The starting design was an 85-residue minibinder, modelled with two helices lying against the MerR-type HTH domain of the transcriptional regulator CueR from Vibrio cholerae serotype O1.

Target sequence: MNISQIAKLTSLTAKSIRLYEEKGLIIPPLRSESGYRTYTQQHVDDLLLIARCRRVGFSLDECKAMLTL

Starting binder: SERALRAILRRLIGRVARFPEDEGDIGDVFLELMGHANLDPDTVKRVLERLYREASGADREAARALLEVLPEYKRQAAARRAAAQ

Here is the predicted structure of the unmutated complex.
């Protein structure tokens, strides 16, 4: 799925998703033949956990620690 | 590692102790975290019970609240194992 599809599924902005990738909170997505990011169900599950953690006030570093447990 | 699990549990406990109105939301984070990391329920229980024994005041109440989440996680973990067979 593309960035617009995963943003809708997770209720996150594309900017936030790219930030989480840059910060190492999610596995970098594979690129399509056209060069666009291709997201998986694993990305959805990881992003939903991040969103839930962020909502209750955990920092990005704390969220990263939880994801890598 | 069990050290990482203990550190994260201390963070969850501290958050509940300081913000008891968020107990439900933190419980949901805890459930989702255990499932995401596929944690062994017995290991989580042992580490969390130790934190409970070492805690006092609001921290002990918070640790008790997290212990009360474990039966639901144990049911979820058992269901995932059954579905995989």
């Amino acid at each position: 799925m593309n960035i617009s599809q995963i943003a809708k599924l997770t209720s996150l902005t594309a900017k936030s998703i790219r930030l989480y990738e840059e910060k190492g909170l999610i596995i970098p997505p594979l690129r399509s033949e056209s060069g666009y990011r291709t997201y998986t169900q694993q990305h959805v599950d990881d992003l939903l956990l991040i969103a839930r953690c962020r909502r209750v006030g955990f920092s990005l570093d704390e969220c990263k620690a939880m994801l890598t447990l | 590692s069990e050290r990482a699990l203990r550190a994260i549990l201390r963070r969850l406990i501290g958050r509940v102790a300081r913000f008891p109105e968020d107990e439900g939301d933190i419980g949901d984070v805890f459930l989702e975290l255990m499932g995401h990391a596929n944690l062994d329920p017995d290991t989580v229980k042992r580490v969390l019970e130790r934190l409970y024994r070492e805690a006092s005041g609001a921290d002990r109440e918070a640790a008790r609240a997290l212990l009360e989440v474990l039966p639901e996680y144990k049911r979820q973990a058992a269901a995932r194992r059954a579905a995989a067979q």

All structures and binding outcomes here were computed, and none was tested by experiment.

On binder helix 1, L5, I8 and L12 lay along a nonpolar patch formed by the target's F58, M66 and L69, while R11 and R15 made salt bridges with target E62. On helix 2, V29 sat against target R52 and C53, flanked by D28 and E32, which both paired with that arginine. Further along, binder L33 met target M66 and L69, and binder H36 hydrogen-bonded to target D46.

## Candidate 1: I8W

With I8W, predicted binding was weaker than for the starting design. The tryptophan still touched target M66 and L69, but binder L5 lost target L69 and binder R11 lost its salt bridge. The bulky ring probably disturbed its neighbours, and new contacts elsewhere did not compensate.

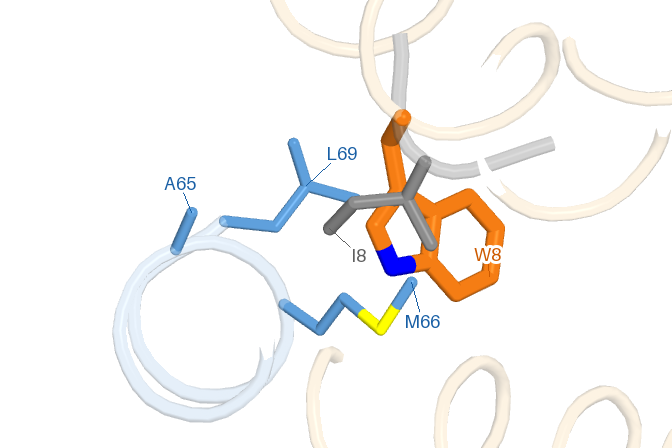
I8W beside target A65, M66 and L69, with the old side chain gray, the new one orange and target residues blue. These views use one predicted model apiece and draw its polar contacts as dashes; the description keeps to bonds found in a majority of the models.

## Candidate 2: L5I and I26Y

The pair L5I and I26Y was expected to hurt. Binder Y26 added a hydrogen bond to the backbone of target V56, but binder I5 scarcely reached target L69, and helix 2 lost contacts with target L49, C53 and L67. Neither mutation could be blamed separately.

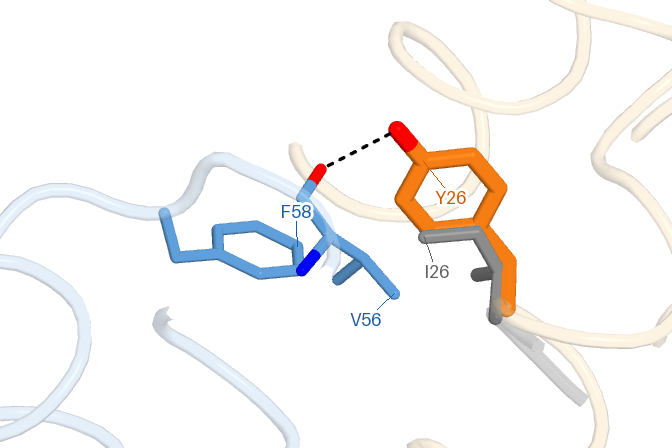
I26Y next to target V56 and F58.

## Candidate 3: A4I and L33Y

Predicted affinity decreased sharply with A4I and L33Y. Binder I4 took over from L5 against target L69, and Y33 kept the leucine's partners, while R11 lost its salt bridge. The tyrosine may have been too large for its site, although it was not tested alone.

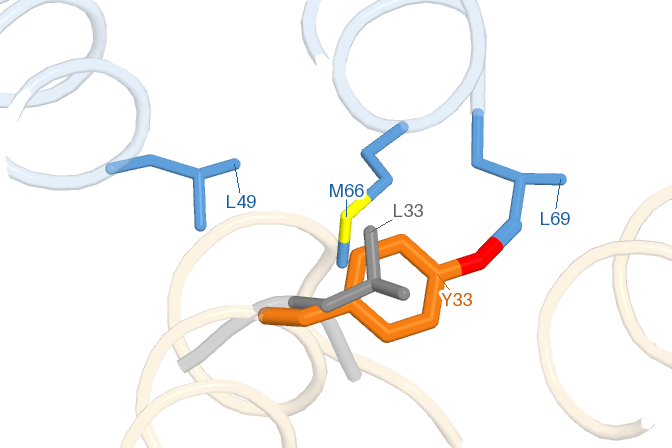
L33Y among target L49, M66 and L69.

## Candidate 4: L33T

L33T was predicted to bind better, and this candidate became the current lead. The threonine kept target M66 and gave up L69, while binder V29, one turn away, now reached M66 too. A smaller side chain plausibly let helix 2 settle closer.

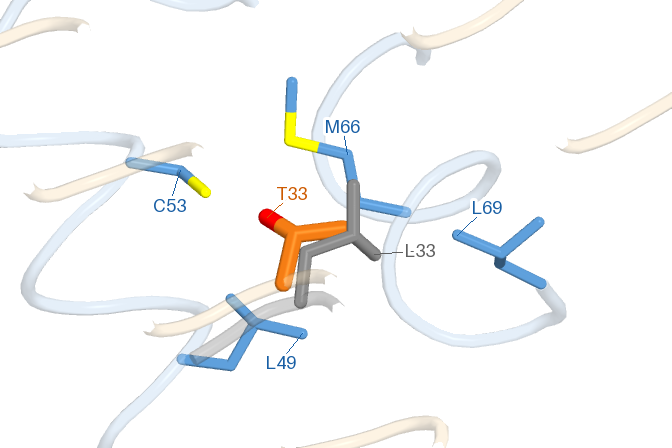
L33T with target L49, C53, M66 and L69.

## Candidate 5: I8V and D25E

Together, I8V and D25E left predicted binding about the same and were not kept. Binder V8 added target A65, and E25 rested on target V56 as the aspartate had. Small losses, including the contact between binder I26 and target F58, may have offset the gains.

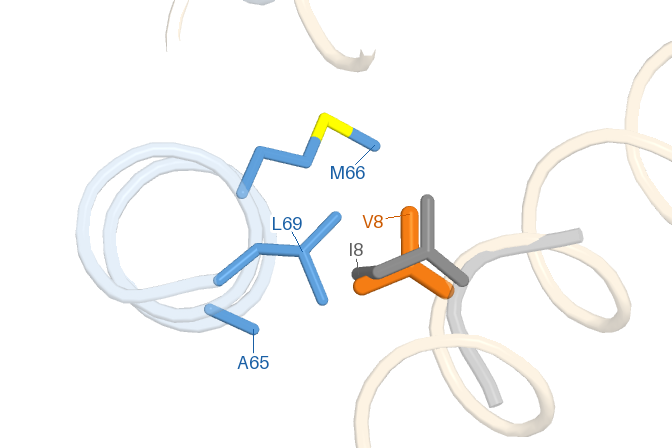
I8V facing target A65, M66 and L69.

## Candidate 6: I8V

I8V alone made no appreciable difference to predicted affinity, so the current lead stayed. Valine reached target M66 and L69 just as isoleucine did, suggesting that the extra carbon was dispensable.

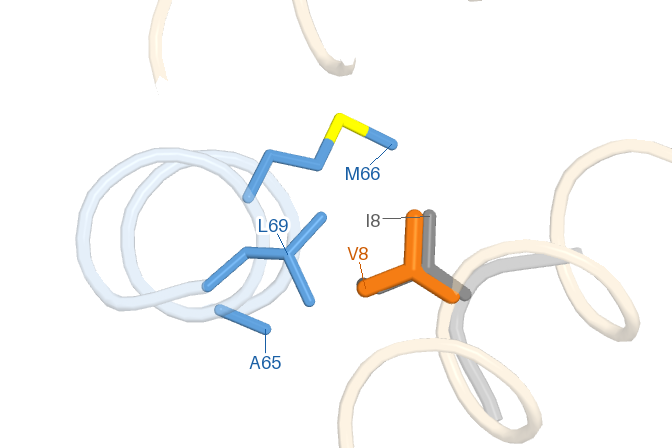
I8V near target A65, M66 and L69.

## Candidate 7: R11L

The R11L candidate was predicted to bind about as well as the current lead and was set aside. A salt bridge with target E62 gave way to packing against target F58 and E62, apparently an even trade.

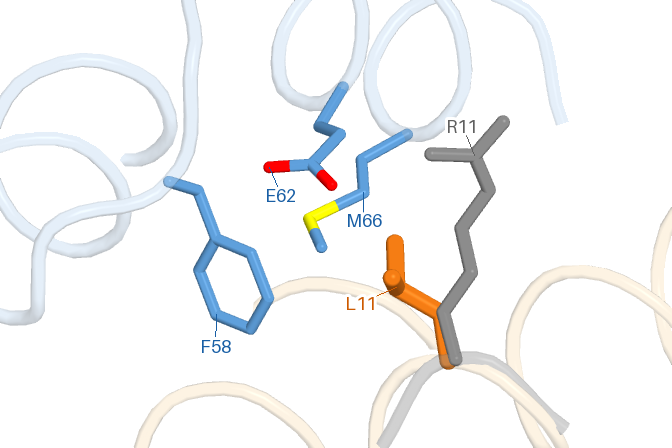
R11L beside target F58, E62 and M66.

## Candidate 8: D28N and V29W

Predicted binding was far weaker with D28N and V29W. In the current lead, binder D28 paired with target R52, and V29 nestled among target R52, C53, V56, F58 and M66. The mutant could not be placed reliably. Tryptophan likely overfilled that hollow, though removing the neighbouring charge may also have mattered.

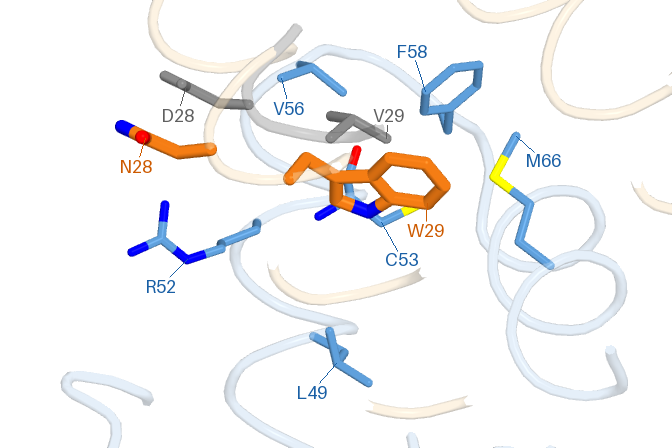
V29W and D28N with target L49, R52, C53, V56, F58 and M66.

## Candidate 9: V29R

V29R was expected to hurt severely. Again no trustworthy binding arrangement emerged, this time from one mutation. A long, charged side chain presumably suited neither the small, mostly nonpolar hollow nor the positive charge of target R52 beside it.

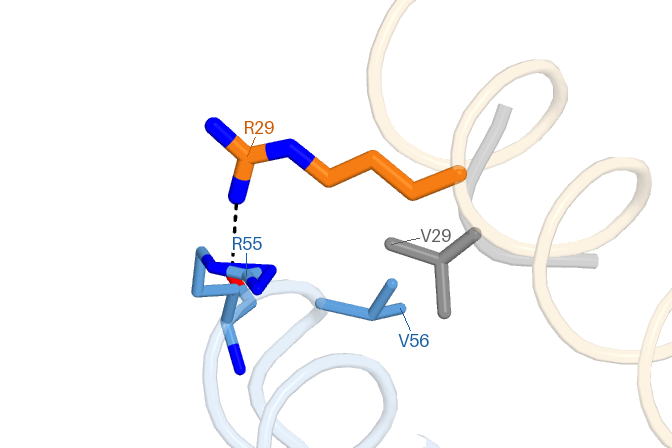
V29R near target R55 and V56, with the old binder overlaid on the new pose.

## Candidate 10: L12M, R15E and H36K

Combining L12M, R15E and H36K decreased predicted affinity. Binder K36 formed a salt bridge with target D46 but lacked the histidine's contacts with target D45 and L49. Binder M12 touched target M66 in place of F58, and the salt bridges from positions 15 and 28 disappeared. Repulsion between binder E15 and target E62 was one possible cause among several.

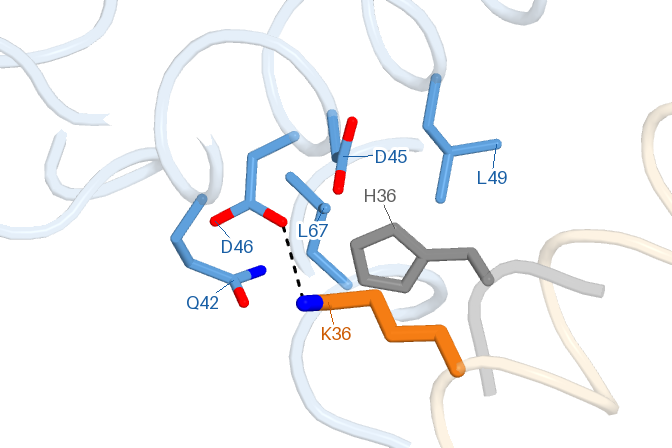
H36K among target Q42, D45, D46, L49 and L67.

## Candidate 11: I8V, R15K and E32A

Combining I8V, R15K and E32A increased predicted affinity, and all three joined L33T in the current lead. Binder V8 added target A65, and L12 gained target M66. Binder K15 hydrogen-bonded to the backbone of target G57 instead of pairing with E62, while A32 only grazed target R52. Since I8V had been neutral alone, the benefit probably involved one or both of the other mutations.

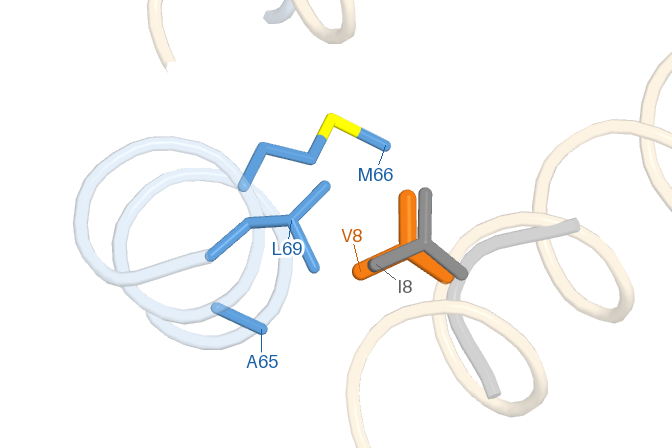
I8V against target A65, M66 and L69.

## Candidate 12: R11L and D25E

With R11L and D25E, predicted binding was slightly stronger, and both were carried forward. Binder L11 gave up the salt bridge with target E62 but still lay against it and added target M66. Where D25 had only brushed target V56, the longer E25 rested on it and formed a salt bridge with target R55. Neither mutation had brought a gain in earlier candidates, so the effect may have depended on their pairing or on the changed surroundings.

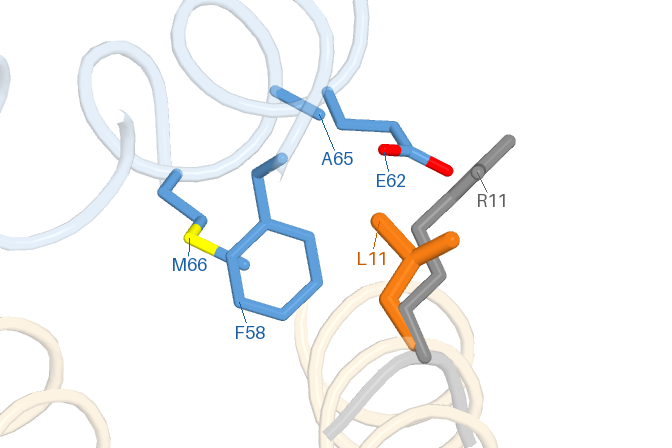
R11L with target F58, E62, A65 and M66.

## Candidate 13: D28A and T33I

The candidate carrying D28A and T33I was predicted to bind worse. Binder position 28 hardly met target R52 before or after. Binder I33 added target C53, but V29 lost that same contact and V8 lost target A65. Crowding at position 33 would fit the earlier results, though the lost negative charge could have contributed.

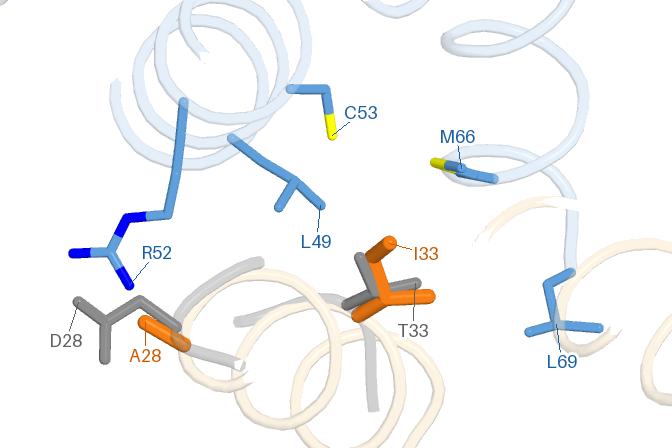
T33I and D28A with target L49, R52, C53, M66 and L69.

## Candidate 14: K15L

K15L left predicted affinity essentially unchanged and was not adopted. The leucine kept target F58 and exchanged the hydrogen bond to target G57 for contact with target V56, while binder E25 lost its salt bridge. Added nonpolar packing seemed to balance the lost polar interactions.

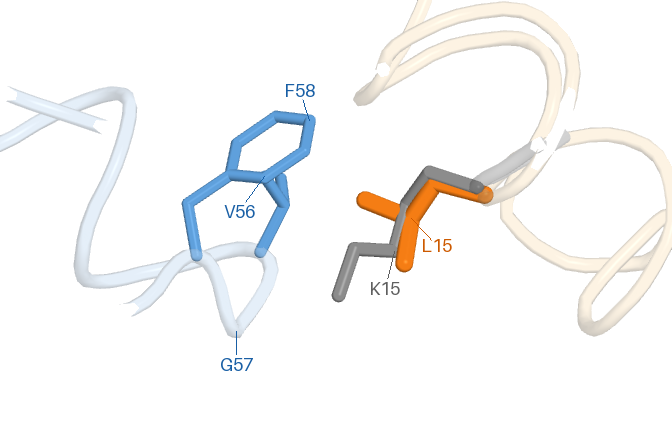
K15L beside target V56, G57 and F58.

## The resulting design

Candidate 12 was the best overall, carrying I8V, R11L, R15K, D25E, E32A and L33T. It was predicted to bind far better than the starting design, with a confidently modelled interface.

Final binder: SERALRAVLRLLIGKVARFPEDEGEIGDVFLATMGHANLDPDTVKRVLERLYREASGADREAARALLEVLPEYKRQAAARRAAAQ

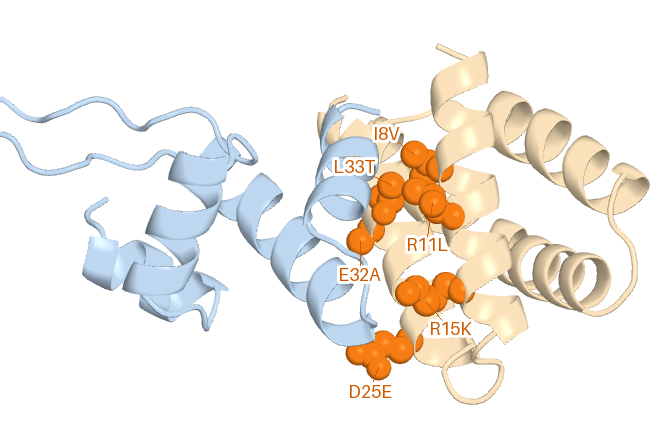
The final complex, with the target pale blue, the binder pale orange and side chains that differ from the start as orange spheres.

## What the target wants

The predictions favored compact side chains at the centre of the interface: valine at binder position 29, against target R52, C53 and V56, and threonine at 33, against target M66. Along helix 1 they favored valine or isoleucine at 8, with leucines at 5 and 12 helping to cover target F58, M66 and L69. Binder I26, A37 and L39 extended this nonpolar face.

Around the edge, the preferred design had histidine at 36 bonding to target D46, glutamate at 25 pairing with target R55, and lysine at 15 reaching the backbone of target G57, although none was shown to help by itself. Positions 11 and 15 accepted either a basic residue or leucine, and position 32 needed no acid.

The predictions argued most directly against arginine at 29 and tryptophan at 8. Tryptophan at 29, tyrosine at 26, tyrosine or isoleucine at 33 and glutamate at 15 also appeared in candidates with weaker predicted binding, but always alongside other mutations.